# Nanobody interface with a prolyl 4-hydroxylase domain protein

The starting design is a 115-residue nanobody (VHH) modelled against the strands and loops of its target, prolyl 4-hydroxylase alpha subunit Fe(2+) 2OG dioxygenase domain-containing protein.

Target: MPANVKTRVLFHSRRLNIYLVRYPEGHKVGPHVDMVSEGRLYKLNWVLAKPKAGGEFICDKNIFNLFGRLYLFRPDLYQHRVSKIERGNRWLLSFALTSGLHNSSRTVS

Starting design: QLQLVESGGGLVQAGGSMRLSCAASRNVNFIERGWHRQAPGKQRELVAKIGRGGTYYADSVKGRFTISRDNTKNTVYLQMNSLKVEDTAVYYCAAISDDSTRLYWGQGTQVTVSS

Predicted starting complex, target first:
Amino acid sequence: MPANVKTRVLFHSRRLNIYLVRYPEGHKVGPHVDMVSEGRLYKLNWVLAKPKAGGEFICDKNIFNLFGRLYLFRPDLYQHRVSKIERGNRWLLSFALTSGLHNSSRTVS
Amino acid sequence: QLQLVESGGGLVQAGGSMRLSCAASRNVNFIERGWHRQAPGKQRELVAKIGRGGTYYADSVKGRFTISRDNTKNTVYLQMNSLKVEDTAVYYCAAISDDSTRLYWGQGTQVTVSS
Repeated sequence: MPANVKTRVLFHSRRLNIYLVRYPEGHKVGPHVDMVSEGRLYKLNWVLAKPKAGGEFICDKNIFNLFGRLYLFRPDLYQHRVSKIERGNRWLLSFALTSGLHNSSRTVS
Repeated sequence: QLQLVESGGGLVQAGGSMRLSCAASRNVNFIERGWHRQAPGKQRELVAKIGRGGTYYADSVKGRFTISRDNTKNTVYLQMNSLKVEDTAVYYCAAISDDSTRLYWGQGTQVTVSS
């Protein structure tokens, strides 16, 4: 098996998911779009630790991007990827927010 | 490449039951697995999801549908009971993988509920 990504879900709901992720050396995320069924998807990503080499976030369009450290984008609209991590680990805190949903707050467990 | 394959759809009488399955082509960890549906002329909607944070059902199916998973078979299920004509739709499996937080979709399976 390739080196394992470690992901901890810090918060999980219909509208907001918060992930803490460690990406190991050798890992990459190929170009993709995260199409959603309803509403709009936003991601606010905070790179808590950059690898020594590689592991760069690349996206066709960002709402903002502060030196690849803190960036907000529409993963449901724009192709994005992360280049291969050549040395070190990448630590990411990711906030995924879905807006524009039907019957937002009335779901009963 | 990770692929999701739905099965179990078809024609069923109102009031009947049906079980959908969604198998993943590779043994990977998932943050979340779910089912969505799209009726003719409507937007695709979330039906049910199961993940590390718990389980969710849309109001329209709560009490009638049950999502479950079998990690040894890399498969998620949707048990649909007390089916209504308005449950007629193409049902899509969805998943978020642990290794990229990417959202994956299956190709869909038709469910038709006749009165």

Numbering is sequential along each chain, without an antibody scheme. The binder's CDR3, from Asp98 to Leu103, runs past target Thr7, Tyr19, Val29, His32 and Asp34. CDR1 and CDR2 meet the region around target Val9, while framework residues His36, Arg44 and Trp105 cover target Met35 to Ser37.

All structures are predicted, and every statement about binding is calculated from them, not measured. Each candidate is compared with the template, the best design so far, which stays in place unless a candidate improves on it.

## CDR1 and CDR3 contacts

The first candidate, Ile31Trp, replaces a CDR1 side chain resting against target Val9 and Tyr19. The result is a large predicted loss. The nanobody can no longer be placed reliably, which suggests that the indole ring is too bulky for this site.

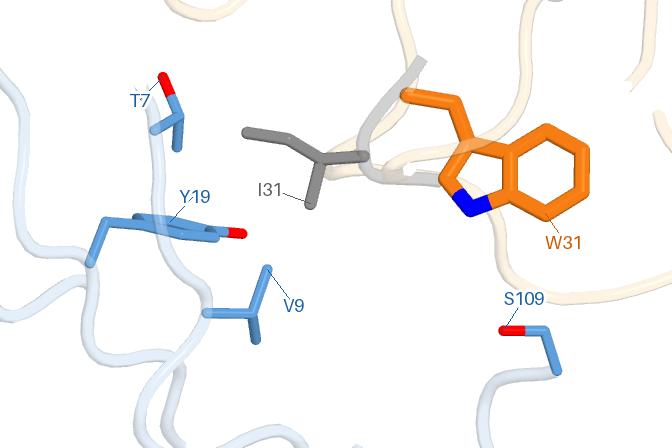
Ile31Trp beside target Val9 and Tyr19, with the old side chain gray, the new one orange and target residues blue. Dashes in these pictures mark polar contacts in a single prediction; the description keeps to bonds found in a majority of the models.

Arg102Glu reverses the charge of a CDR3 residue lying against target His32. The calculation strongly disfavors it and finds no dependable binding mode. Target Asp34 is nearby, so a carboxylate may be repelled where arginine is welcome.

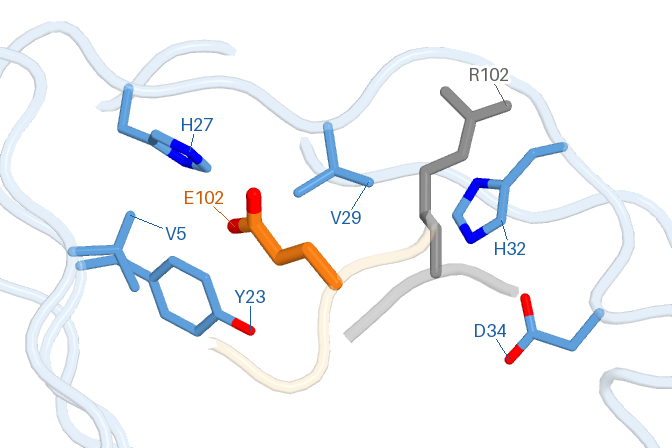
Arg102Glu with target Val29, His32 and Asp34.

## Around target His12 and His27

Gly53His/Asp99Met changes two binder loops. Gly53 in CDR2 only grazes target His12, while Asp99 in CDR3 touches target Val5 and hydrogen bonds through its backbone to target His27. The pair is expected to reduce affinity sharply. The modelled complex becomes uncertain, and neither mutation can be singled out as the cause.

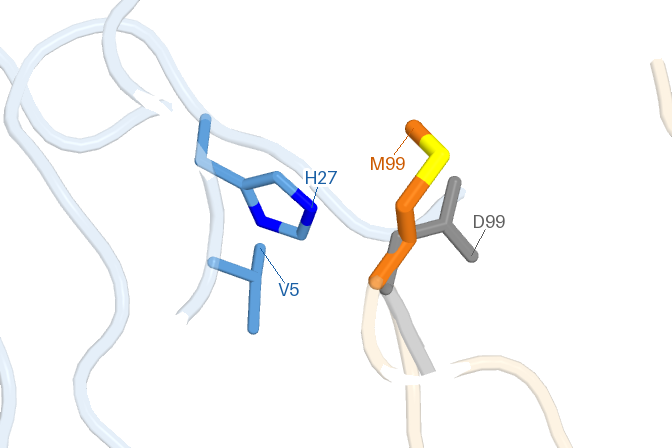
Asp99Met with target Val5 and His27.

Gly53Lys changes only the glycine at the edge of target His12. It brings a large predicted loss, with no convincing placement of the binder. The position may lack room for a large side chain, or the loop may need backbone angles that glycine adopts most easily.

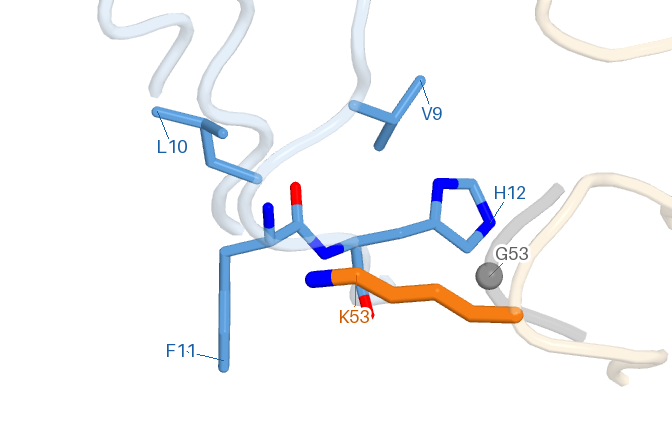
Gly53Lys laid onto the template's pose, near target Val9 to His12.

Gly51Ile adds a branched hydrocarbon at a CDR2 position with no consistent target contact. The calculation favors it, and it joins the template. Ile51 settles against target His12, probably filling space that glycine leaves empty and burying more surface.

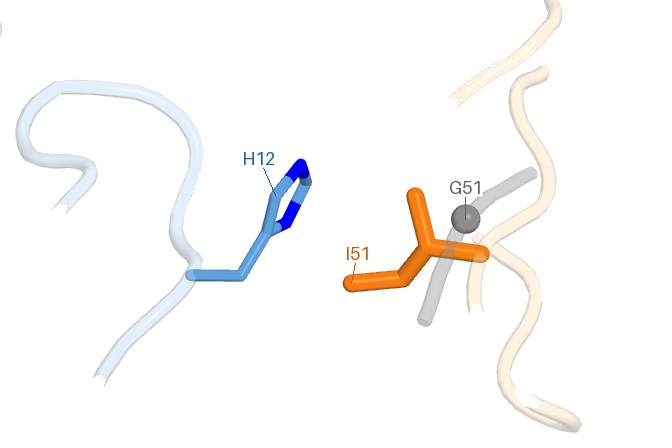
Gly51Ile with target His12.

## Side chains across the three CDRs

Arg102Gln puts a shorter, neutral amide in place of the arginine beside target His32. This mutation is expected to reduce affinity. Gln102 still touches the histidine, so the missing ingredient may be arginine's reach or positive charge.

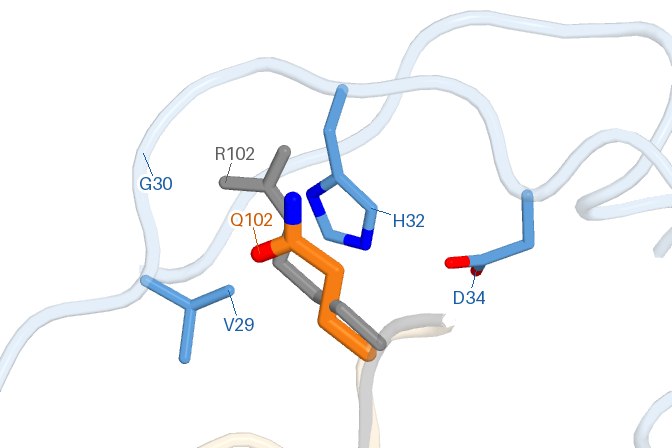
Arg102Gln with target His32 and Asp34.

Tyr57Pro removes a CDR2 ring that brushes target Arg106 and Thr107. Predicted affinity is essentially unchanged, and the template keeps tyrosine. Proline makes no lasting target contact, suggesting that these peripheral touches contribute little.

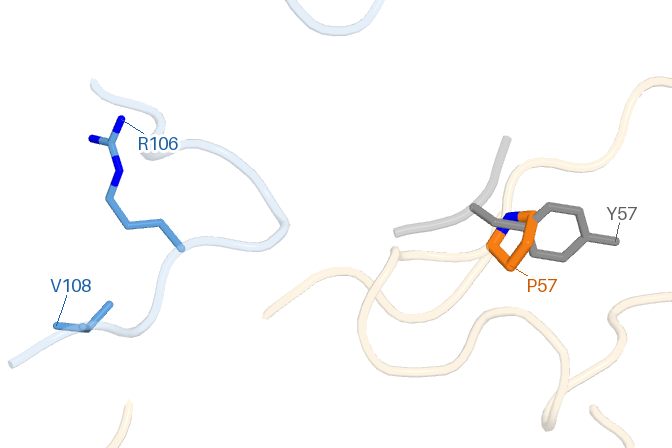
Tyr57Pro with target Arg106 and Val108.

Ser100Phe enlarges a small CDR3 residue that sits against target Val29. The candidate is heavily disfavored by the calculation. No well-defined complex emerges, perhaps because a phenyl ring cannot fit where the two loops approach each other.

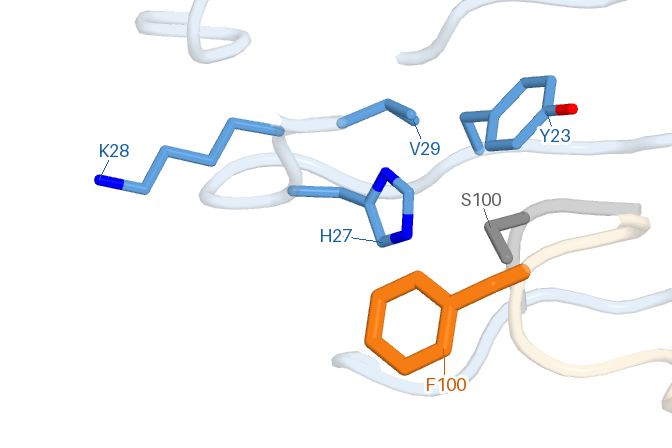
Ser100Phe with target Tyr23, His27 and Val29.

Ile31Phe replaces the CDR1 isoleucine, which in the current template touches target Thr7 and Tyr19. A steep predicted loss follows, and the binder's position is unresolved. Together with the tryptophan result, this points to a site suited to a compact aliphatic group and too tight for aromatic rings.

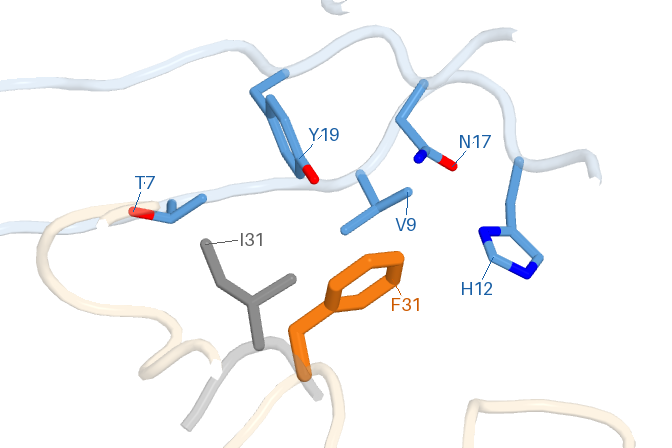
Ile31Phe with target Thr7, Val9 and Tyr19.

## CDR3 along target Tyr19 and the Asp34 loop

Asp98Ala/Thr101Leu removes two polar side chains from CDR3. Asp98 hydrogen bonds to target Thr7 through its backbone, and Thr101 bonds to target Lys43 through both backbone and hydroxyl. The pair is expected to enhance affinity, and both mutations are carried forward. Ala98 keeps the backbone bond, while Leu101 gives up the hydroxyl bond and lies against target Tyr19. Nonpolar contact with that ring may explain the gain, although neither mutation is tested alone.

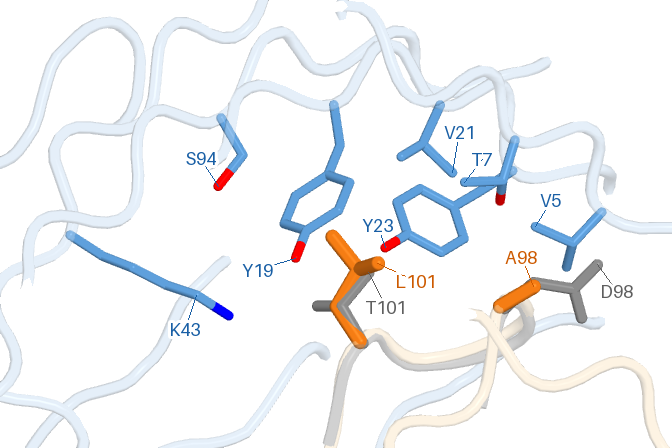
Asp98Ala/Thr101Leu with target Thr7, Tyr19 and Lys43.

Leu103Ser shrinks a CDR3 residue that touches target Asp34 and Val36 and hydrogen bonds to the aspartate through its backbone. The predicted gain is large, making this the new template. Ser103 keeps the backbone bond and the contact with Asp34, and adds a side-chain hydrogen bond to it. A hydroxyl probably suits this acidic neighbor better than a hydrocarbon does. Elsewhere, binder Glu32 gains a hydrogen bond to target Asn17, and binder Lys49 bonds to the backbone of target Ser13 and Arg14, suggesting that the whole nanobody seats better.

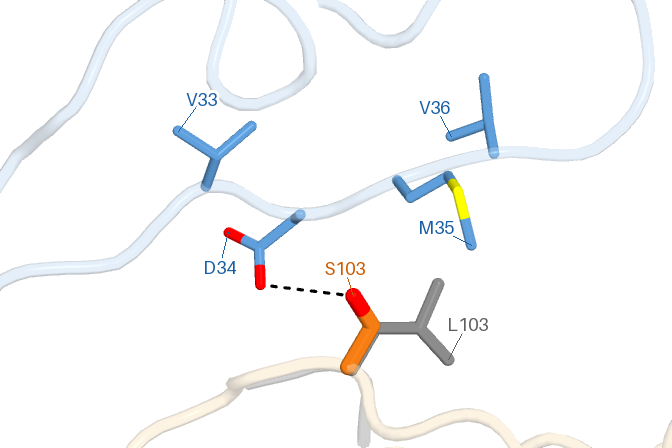
Leu103Ser with target Val33 to Val36.

Arg102Tyr offers target His32 a phenol ring in place of the arginine it touches. Affinity is expected to fall substantially, and the model gives no trustworthy arrangement of the two proteins. A rigid, uncharged ring seems a poor substitute for a long, flexible cation.

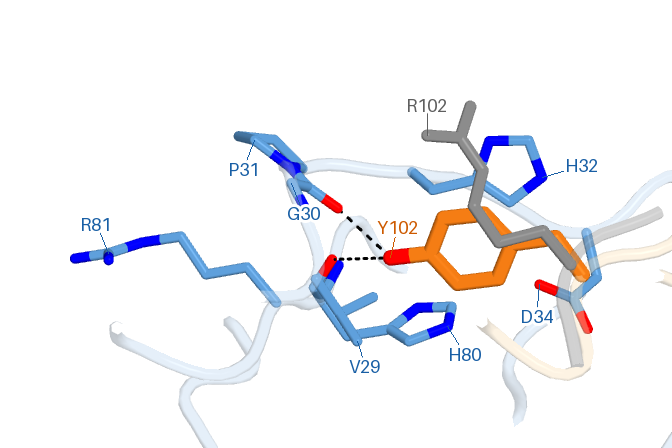
Arg102Tyr with target Val29, His32 and Asp34.

## CDR2 and CDR3 on the strands and flanking loops

Arg52Thr shortens a CDR2 side chain that leans on target Val9. The calculation strongly disfavors the change. Thr52 has no stable target contact, and the hydrogen bonds from binder Glu32 and Lys49 disappear. Arginine's long stem may help hold this side of the nanobody in position.

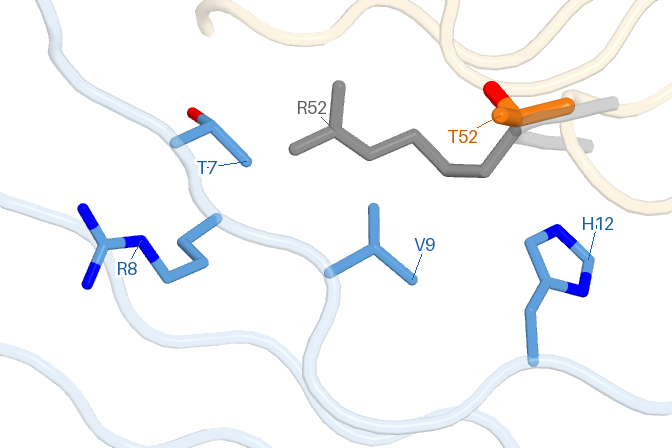
Arg52Thr with target Thr7, Arg8, Val9 and His12.

Arg102Phe exchanges the arginine at target His32 for a wholly nonpolar ring. The outcome is a large predicted loss. Phe102 still meets the histidine, but neighboring binder Ser103 loses its side-chain bond to target Asp34. All four replacements at this position remove the positive charge, which supports an electrostatic role without proving one.

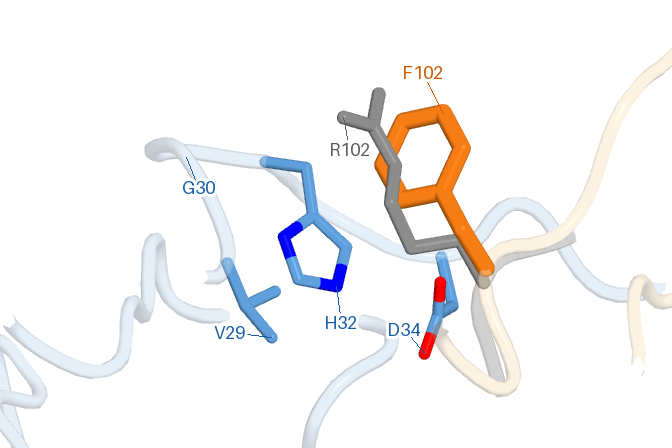
Arg102Phe with target Gly30, His32 and Asp34.

Ile96Val trims one carbon from a CDR3 residue in marginal contact with target Tyr19. The calculation has no real preference, so isoleucine stays. Val96 makes no regular contact with the target, and the original touch appears dispensable.

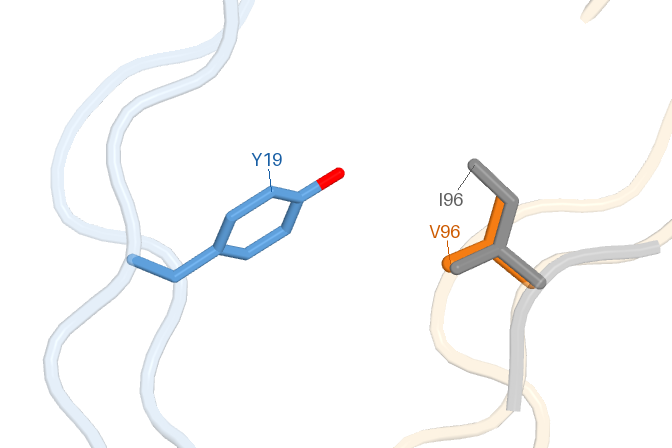
Ile96Val with target Tyr19.

Tyr56Phe deletes the hydroxyl of a CDR2 tyrosine that lies along target His12, Ser13 and Arg14 and hydrogen bonds to both the backbone and side chain of that histidine. The mutation is expected to reduce affinity. Phe56 contacts target Ser105 instead, and the bonds from binder Glu32 and Lys49 are lost. The hydroxyl likely anchors the ring and steadies the surrounding polar network.

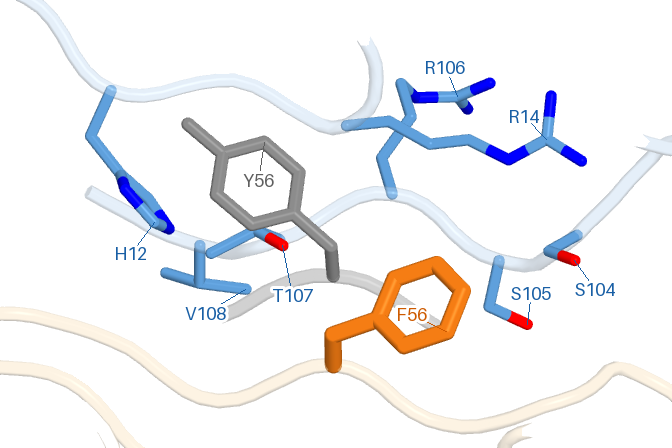
Tyr56Phe with target His12, Arg14 and Ser105.

Ser100Leu places a branched aliphatic group where serine meets target Val29. It is strongly disfavored by the calculation. Leu100 only skims target Tyr23, His27, Lys28 and Val29. Binder Thr55 gains hydrogen bonds to the backbone of target Thr107, and binder Lys62 reaches target Ser105, but binder Glu32 and Lys49 lose their bonds. As with phenylalanine, extra bulk here may push the nanobody out of its seat.

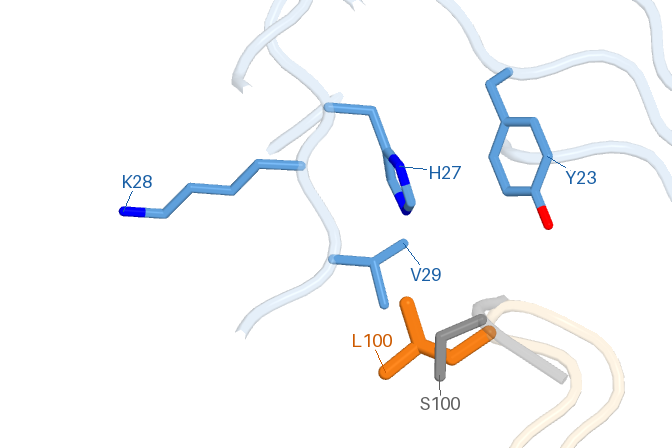
Ser100Leu with target Tyr23, His27, Lys28 and Val29.

## The whole interface

The best design is Gly51Ile/Asp98Ala/Thr101Leu/Leu103Ser, a large predicted gain over the start, with a confidently modelled interface.

Best design: QLQLVESGGGLVQAGGSMRLSCAASRNVNFIERGWHRQAPGKQRELVAKIIRGGTYYADSVKGRFTISRDNTKNTVYLQMNSLKVEDTAVYYCAAISADSLRSYWGQGTQVTVSS

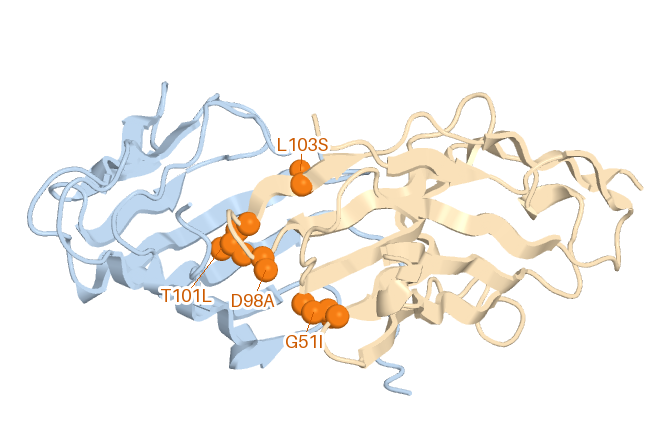
The final complex, with the target pale blue, the binder pale orange and side chains that differ from the start as orange spheres.

The predictions favor aliphatic binder side chains against the target's strands: Ile31 and Leu101 at target Tyr19, and Ile51 at target Val9 and His12, with the long binder Arg52 alongside. Leu101 is supported only in combination with Ala98.

Along the target's loops, they favor a small residue at binder position 100, arginine at 102 and a small hydrogen-bond donor at 103, facing target Asp34. Binder Tyr56, Lys49 and Glu32 supply the polar network spanning target His12 to Asn17. The framework contacts at target Met35 to Ser37 persist but are untested, while binder positions 57 and 96 tolerate the mutations tried.

In the binder, the calculations argue against aromatic rings at 31, bulky replacements for Gly53 or Ser100, shortening Arg52, removing the Tyr56 hydroxyl, and neutral or acidic residues at 102.